The target is S-adenosylhomocysteine hydrolase from Acinetobacter, possibly a single domain of it.

Target sequence: MNIATRMKISVANSRNNVFLSKDFMKMGSESQVRMGLQELICEKRVLRISKGVYVRAKESRLTGKVVPVNGLETVKEAINRLGYQIKESQSIKNYNSKISTQVPTGRTIAINKCSKRKFRYDNIEIFLVYY

Starting minibinder: SKELEKQKKLLKAIIKLLIKYGALKSEKDLKDPENRKMANALFSELYLPGYGEKEAIRILSKNISKKKQEKFDKDLREIAKQQ

Computed backbone of the complex, before any changes:
């Protein structure tokens, strides 16, 4: 079984929405893993949102764009996986607790450390700011 | 700010599209909170794709007939391309 096929099966069976390229390095060479990730991206199963960071993707019914499966929340899961702590804004707390039905629209995520890491998808940059 | 102006332009395009397809009669209909929820759901999906899609789809199914939905989606995607 080739490395790309093993990677596709692993992603399909995983309950996680975040996949780090380093998590696949036990399956094959860096080149083979990169090729398998390219195949997953071409199949719209994952998106690369940052260096070495991939997330489960879907095609939006409304826009036709390939986006993280839960949008910004999936990006936040990736940030947490990388060891950052996120300060949740009041608008997001209100939405998640159903006090508000207004969808949060900010492209900025407050984190507990200074970081130069960039996150993006669909030509949208998500900005990390130190709180 | 310049980002705020981009957001205002996007919202204006969404409102015009909703009027074109009969989901709103005019901008005055935005006095109704349910109409603001509809416009906001589309805005959120276009401005931050993937976050508000479920809510947007649910609201549109109530307010745009099934036979107009495909054409509405095409027009919405044209607005999205300009982002």
């Amino acid at each position: 079984m080739n490395i790309a096929t093993r990677m596709k099966i692993s992603v399909a069976n995983s309950r996680n929405n975040v996949f780090l390229s380093k998590d696949f390095m036990k399956m094959g060479s860096e080149s083979q893993v990169r090729m398998g990730l390219q195949e997953l991206i071409c199949e719209k199963r994952v998106l690369r949102i940052s260096k070495g960071v991939y997330v489960r993707a879907k095609e939006s019914r409304l826009t036709g764009k390939v986006v993280p499966v839960n949008g910004l929340e999936t990006v936040k899961e990736a940030i947490n996986r990388l060891g950052y702590q996120i300060k949740e804004s009041q608008s997001i707390k209100n939405y998640n607790s159903k006090i508000s039905t207004q969808v949060p629209t900010g492209r900025t995520i407050a984190i507990n450390k200074c970081s130069k890491r960039k996150f993006r998808y669909d030509n949208i940059e998500i900005f990390l700011v130190y709180y | 700010s310049k980002e705020l102006e981009k957001q205002k332009k996007l919202l204006k395009a969404i409102i015009k599209l909703l009027i074109k397809y009969g989901a709103l009669k005019s901008e005055k209909d935005l006095k109704d909170p349910e109409n603001r929820k509809m416009a906001n759901a589309l805005f959120s999906e276009l401005y931050l794709p993937g976050y508000g899609e479920k809510e947007a789809i649910r609201i549109l199914s109530k307010n745009i007939s099934k036979k107009k939905q495909e054409k509405f989606d095409k027009d919405l995607r044209e607005i999205a391309k300009q982002q």

All structures and binding effects here are predicted by computer, and none is an experimental finding.

With Arg77→Tyr, the binder is predicted to hold the target less tightly than the parent sequence, meaning the best design so far. Arg77, in the binder's fifth helix, hydrogen-bonds to the backbone of target Arg61 and Leu62 and rests against Thr63. Tyrosine lacks arginine's several hydrogen-bond donors, and the mutant finds no reliable placement on the target.

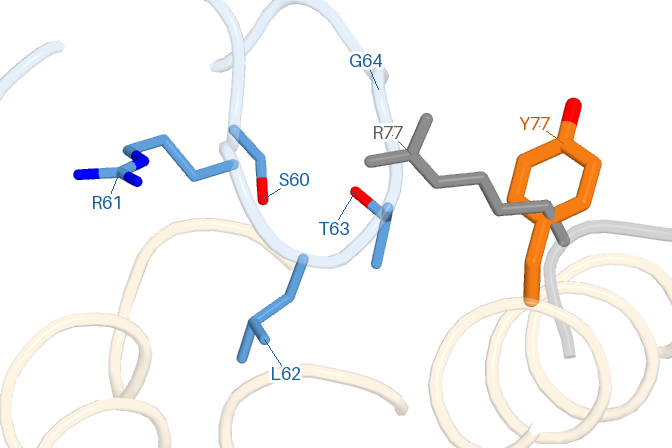
Arg77→Tyr beside target Arg61, Leu62 and Thr63, with the old side chain gray, the new one orange and the target's residues blue. The close-ups each come from a single predicted structure, whose polar contacts are dashed; the description keeps to bonds found in a majority of the models.

Arg77→Thr appears detrimental to predicted binding, and again the pose is uncertain. Threonine is polar, but probably too short to reach the target backbone.

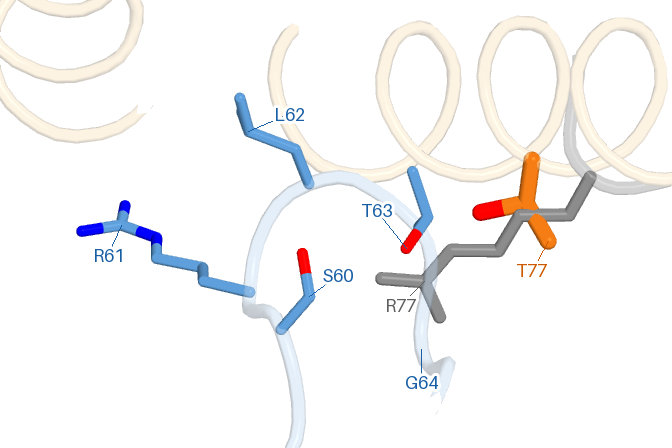
Arg77→Thr with target Arg61, Leu62 and Thr63.

The Tyr47→Phe form is modelled as performing worse than the parent sequence. In the third helix, Tyr47 lies against target Thr105 and Arg107, and its backbone hydrogen-bonds to the latter. Only a hydroxyl is removed, so these contacts don't explain why the pose becomes doubtful.

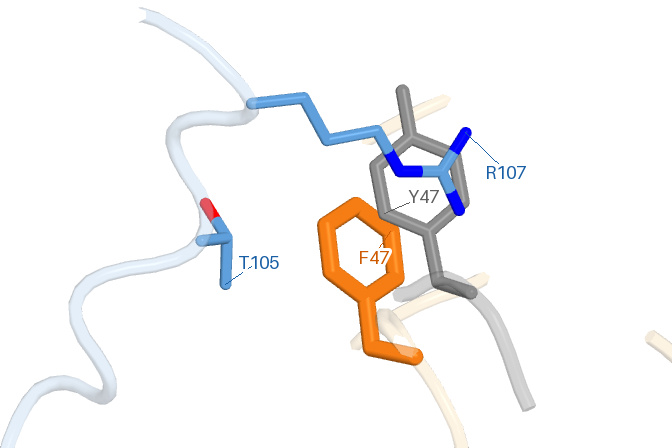
Tyr47→Phe with target Thr105 and Arg107.

With Leu48→Glu/Leu60→Ala, we expect a looser grip. Leu48, in the loop after the third helix, meets target Leu72, while binder Leu60 only grazes target Leu62. No dependable complex emerges. A charge in a greasy contact could be costly, but so could trimming a leucine that may support the binder's fold.

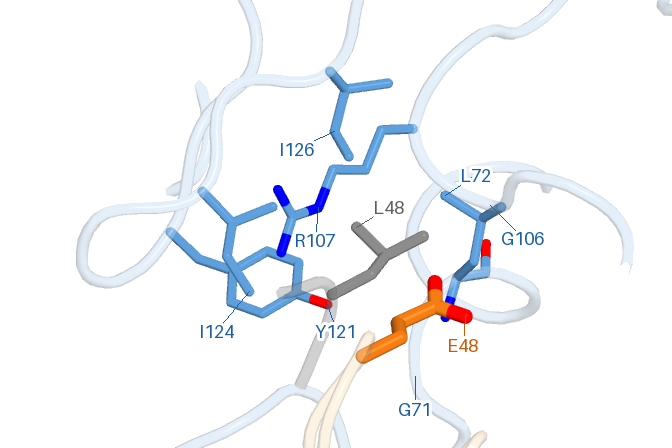
Leu48→Glu with target Leu72, Ile124 and Ile126.

Glu3→Lys/Phe43→Ile/Leu76→Glu is predicted to harm binding. In the parent sequence, Glu3 brushes target Arg107, Phe43 touches target Thr105, and Leu76 sits against target Leu62. The mutant has no trustworthy pose, and we cannot separate possible charge repulsion from the disturbance of two hydrophobic side chains.

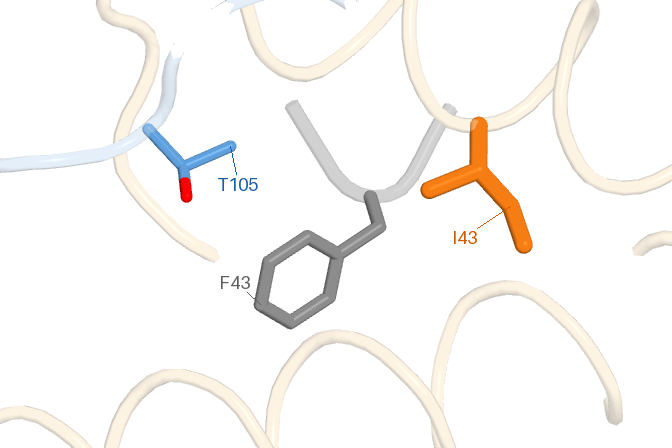
Phe43→Ile, laid onto the earlier design's pose, with target Thr105.

The Tyr51→Met/Asp73→Asn form outperforms the parent sequence in the predictions, and takes its place. The loop residue Tyr51 contacts target Leu72, Glu73, Val103 and Pro104, with a hydrogen bond to Glu73. Methionine settles against target Gly71, Leu72 and Glu73, while binder position 73 still just skims target Leu62.

Nearby, the backbone of binder Gly50 gains a hydrogen bond to target Lys58, though binder Glu53 loses its bond to target Ser60 and binder Ala80 leaves target Thr63. A flexible side chain may seat the loop better, but neither substitution is tested alone.

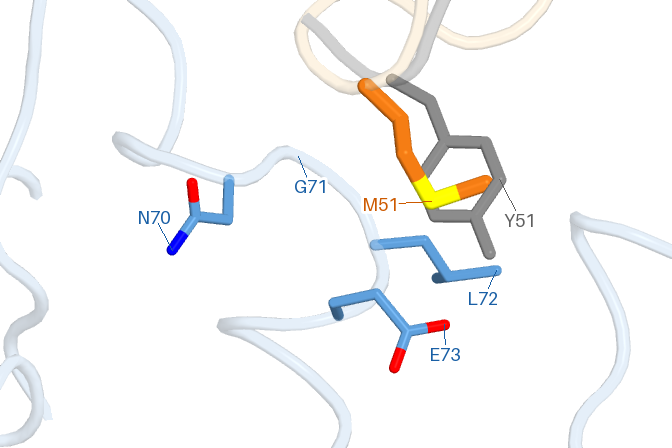
Tyr51→Met with target Gly71, Leu72 and Glu73, the old binder laid onto the new pose.

With Leu4→Glu, modelled binding is about as tight as before. Neither side chain makes lasting contact with the target from this spot in the first helix, and the parent sequence stays.

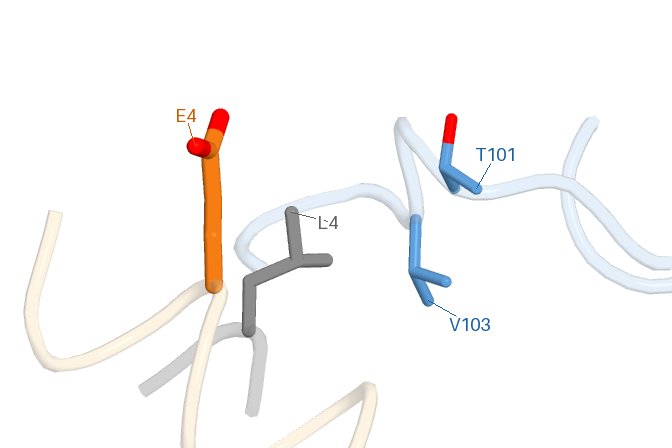
Leu4→Glu with target Thr101 and Val103.

Met51→Phe/Ile57→Val appears highly detrimental to computed binding. Phenylalanine keeps only target Leu72 of methionine's three partners, and binder Gly50 loses its bond to target Lys58. Valine, in the fourth helix, preserves isoleucine's contact with target Leu62. New contacts elsewhere, including a hydrogen bond from binder Glu45 to target Ser60, don't compensate. Perhaps a rigid ring suits the loop poorly.

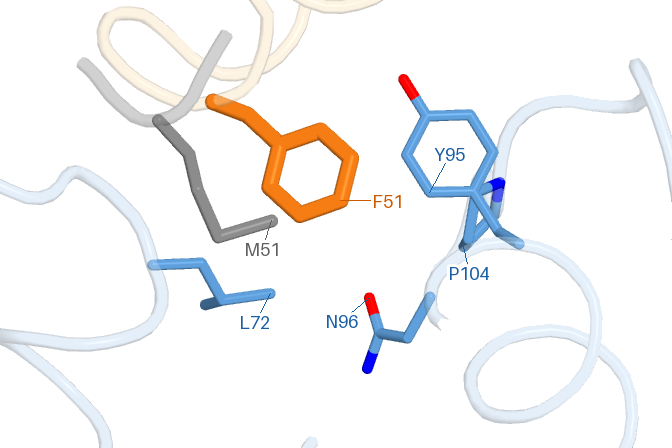
Met51→Phe with target Leu72, Tyr95 and Pro104, the old binder laid onto the new pose.

The Ile57→Glu form is expected to do worse than the parent sequence. Isoleucine nestles against target Leu62, whereas glutamate only brushes it and Arg61, forming no salt bridge. Although binder Arg77 picks up contact with that leucine, position 57 seems to need a nonpolar side chain.

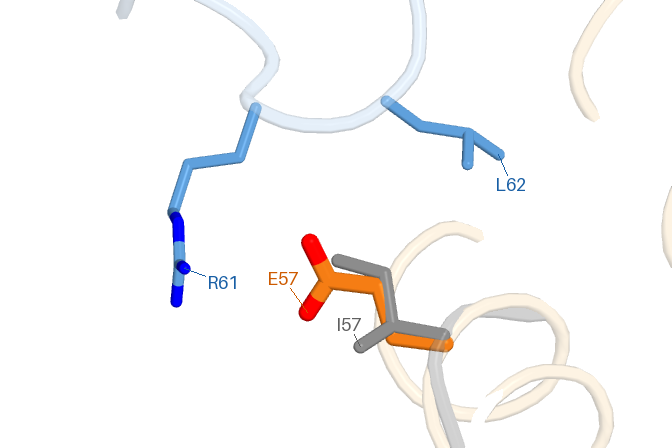
Ile57→Glu with target Arg61 and Leu62, the old binder laid onto the new pose.

With Phe43→Tyr/Leu48→Lys, the binder is predicted to bind far less tightly. Phe43 has no stable target contact in this parent sequence, but Leu48 touches target Leu72 and Gly106. Both mutants that put a charge at 48 lack a credible pose, although each carries a second substitution.

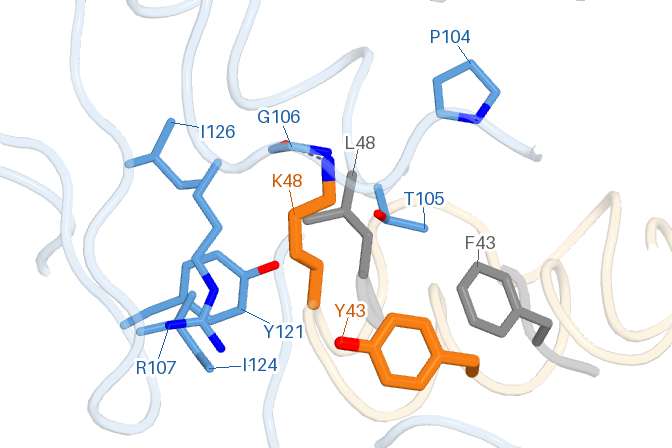
Phe43→Tyr/Leu48→Lys with target Thr105, Gly106 and Arg107.

Gly50→Asn appears very damaging to predicted binding. The glycine's backbone hydrogen-bonds to target Lys58 and to the backbone of target Gly71. With asparagine the placement becomes unreliable, possibly because so close an approach leaves no room for a side chain.

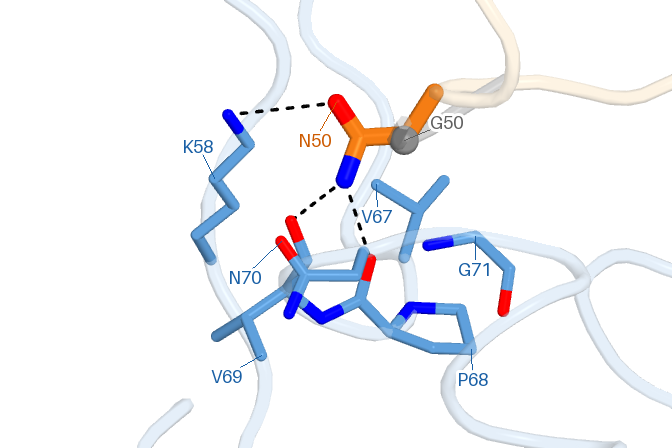
Gly50→Asn with target Lys58, Asn70 and Gly71.

The Leu4→Glu/Ser44→Ala/Ile57→Val form falls short of the parent sequence in the modelling. Positions 4 and 44 have no persistent target contact before or after, and valine still meets target Leu62. Binder Glu45 gains its bond to target Ser60 while binder Gly50 loses its bond to target Lys58, an exchange that doesn't clearly explain the decline.

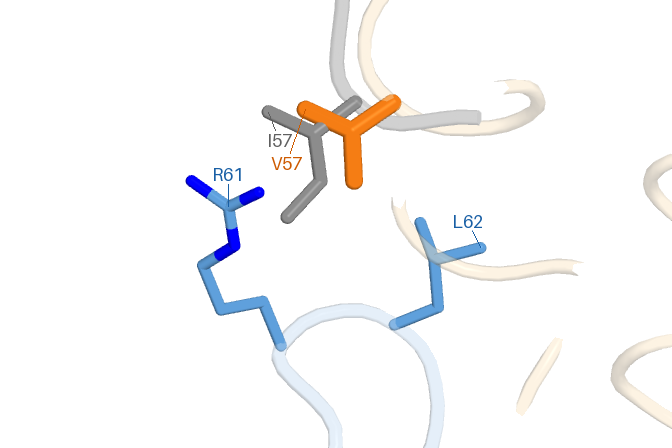
Ile57→Val with target Arg61 and Leu62.

With Leu4→Glu/Met51→Ser/Ile57→Val, predicted binding tightens, and we have a new parent sequence. Serine trades methionine's packing for a hydrogen bond to the backbone of target Leu72. Glu4 stays off the interface and Val57 keeps contact with target Leu62. Binder Glu45 bonds to target Ser60, and binder Pro49 now reaches target Asp122. Because the other two substitutions also occur in the preceding, weaker mutant, serine is the likely contributor, though it is not isolated.

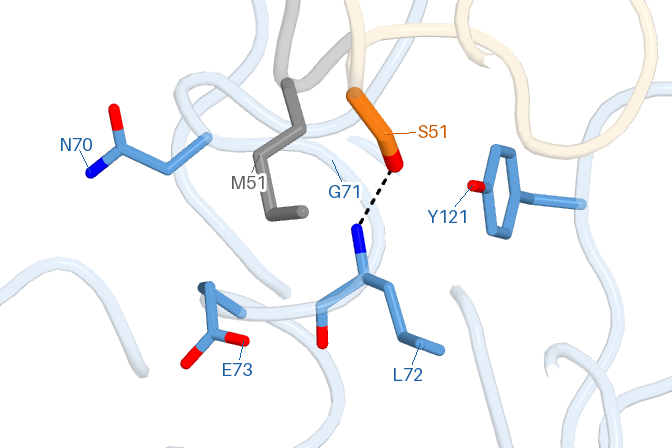
Met51→Ser with target Gly71, Leu72 and Glu73.

Phe43→Asp/Tyr47→Phe is computed to be severely detrimental to binding. Phe43 leans on target Val103 in this parent sequence, and aspartate gives up that hydrophobic contact. Phe47 keeps both of tyrosine's interactions with target Arg107 and adds contact with Gly106. The visible loss is at 43, but recall that Tyr47→Phe alone is unfavorable in the starting design.

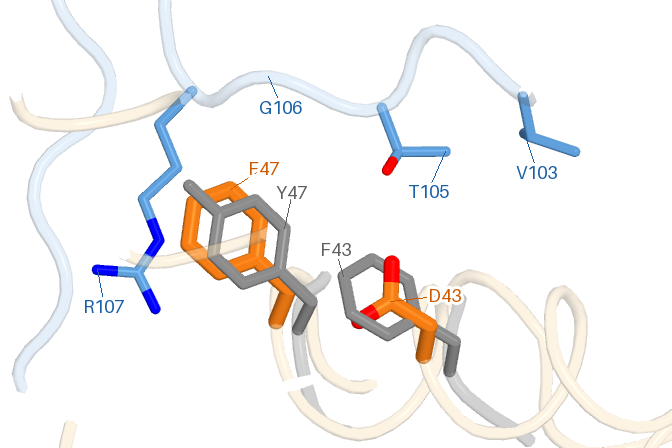
Phe43→Asp/Tyr47→Phe with target Val103, Gly106 and Arg107.

The Leu30→Met/Glu45→Ile/Arg77→Tyr form is predicted to fare far worse than the parent sequence. Position 30 makes no regular target contact either way. Ile45 still touches target Leu62 but cannot keep glutamate's hydrogen bond to Ser60. Tyr77 retains contact with target Thr63 but loses arginine's bonds to the backbone of Leu62 and Thr63. Binder Glu53 picks up the bond to target Ser60, which apparently cannot offset losing both polar anchors.

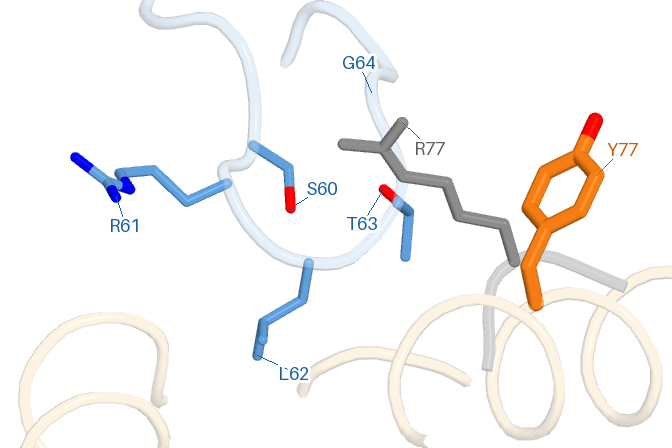
Arg77→Tyr with target Arg61, Leu62 and Thr63.

With Glu4→Ser/Ser51→Gly, the modelled hold on the target weakens. Position 4 remains out of contact. Gly51 loses serine's hydrogen bond to target Leu72 and only skirts Asn70 and Gly71. Binder Glu45 lets go of target Ser60, and binder Pro49 exchanges target Asp122 for Val67. This suggests that serine offers its hydroxyl as well as its small size.

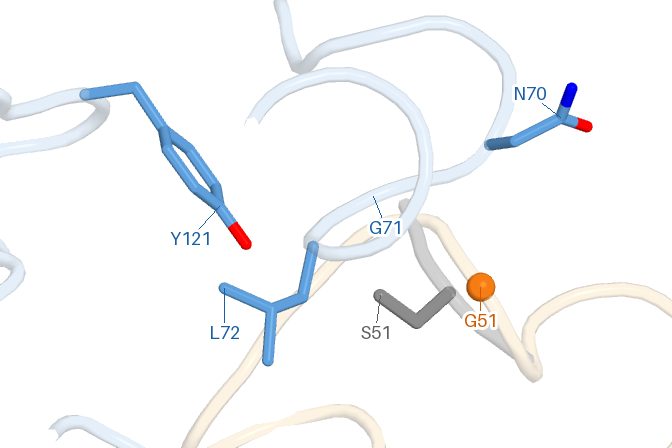
Ser51→Gly with target Asn70, Gly71 and Leu72.

Ala56→Gly appears beneficial to predicted binding, and is carried forward. Both residues make only glancing contact with target Leu62 from the fourth helix. Glycine usually destabilizes helices, and the contacts offer no explanation for the gain.

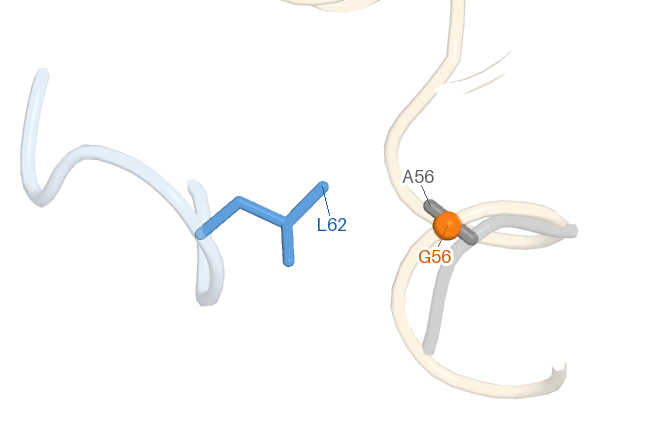
Ala56→Gly with target Leu62.

The Leu46→Asn/Gln83→Lys form is expected to perform much worse than the parent sequence. Asn46 loses leucine's light touch on target Thr63, and the terminal position 83 has no steady partner either way. Binder Pro49 loses target Asp122, while binder Glu45 gains target Thr63 and binder Asn40 gains target Val103. These shifts hardly account for so large a drop; Leu46 may help hold the binder's shape.

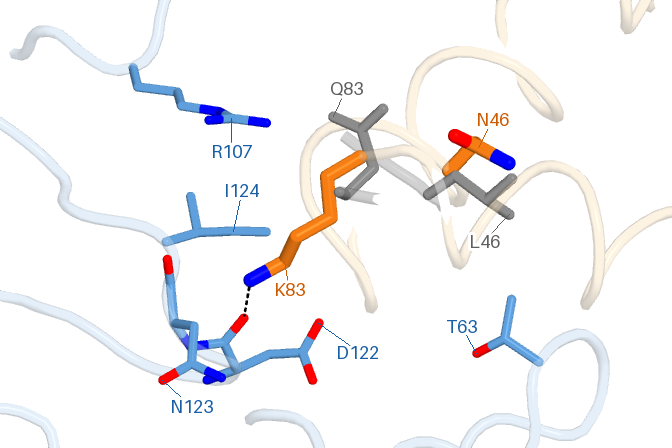
Leu46→Asn/Gln83→Lys with target Thr63, Arg107 and Asp122.

With Leu11→Gln/Glu45→Phe/Glu53→Tyr, predicted binding is far weaker. Leu11 only grazes target Thr101, but Glu45 hydrogen-bonds to target Ser60, and Glu53 forms salt bridges with target Lys58 and Arg61. Aromatic rings cannot supply that negative charge, which plausibly explains why no convincing pose remains.

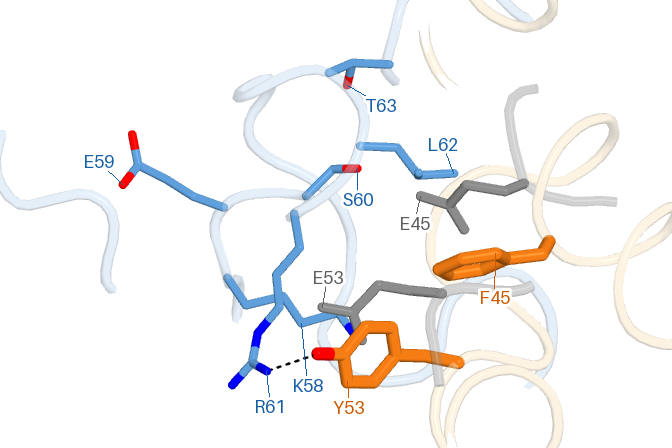
Glu45→Phe/Glu53→Tyr with target Lys58, Ser60 and Arg61.

The best design overall therefore carries Leu4→Glu/Tyr51→Ser/Ala56→Gly/Ile57→Val/Asp73→Asn. It is predicted to bind far better than the starting design, with a confidently modelled interface.

Final minibinder: SKEEEKQKKLLKAIIKLLIKYGALKSEKDLKDPENRKMANALFSELYLPGSGEKEGVRILSKNISKKKQEKFNKDLREIAKQQ

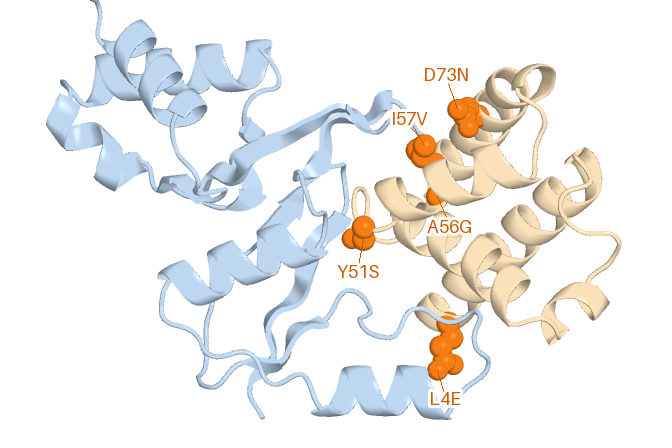
The final complex, with the target pale blue, the binder pale orange and the side chains that differ from the start as orange spheres.

So what does this target want? Along its stretch from Lys58 to Thr63, the predictions favor a binder with glutamate at 53 for the positive charges, glutamate at 45 for target Ser60, arginine at 77 for the target backbone, and a branched nonpolar residue at 57 against target Leu62.

In the binder's loop, they favor leucine at 48, glycine at 50 and a serine at 51 that bonds to the backbone of target Leu72. Pro49, never varied, holds target Tyr121, Asp122 and Ile124. In the third helix, they favor keeping Phe43 against target Val103, Tyr47 against target Arg107, and Leu46. Glycine at 56 is preferred to alanine for reasons we cannot see.

The predictions argue against a charge at 57, asparagine at 50, phenylalanine at 47, and tyrosine or threonine at 77. With less certainty, since those substitutions come in combinations, they also discourage charges at 43 or 48, an aromatic ring at 51, and giving up the glutamates at 45 and 53.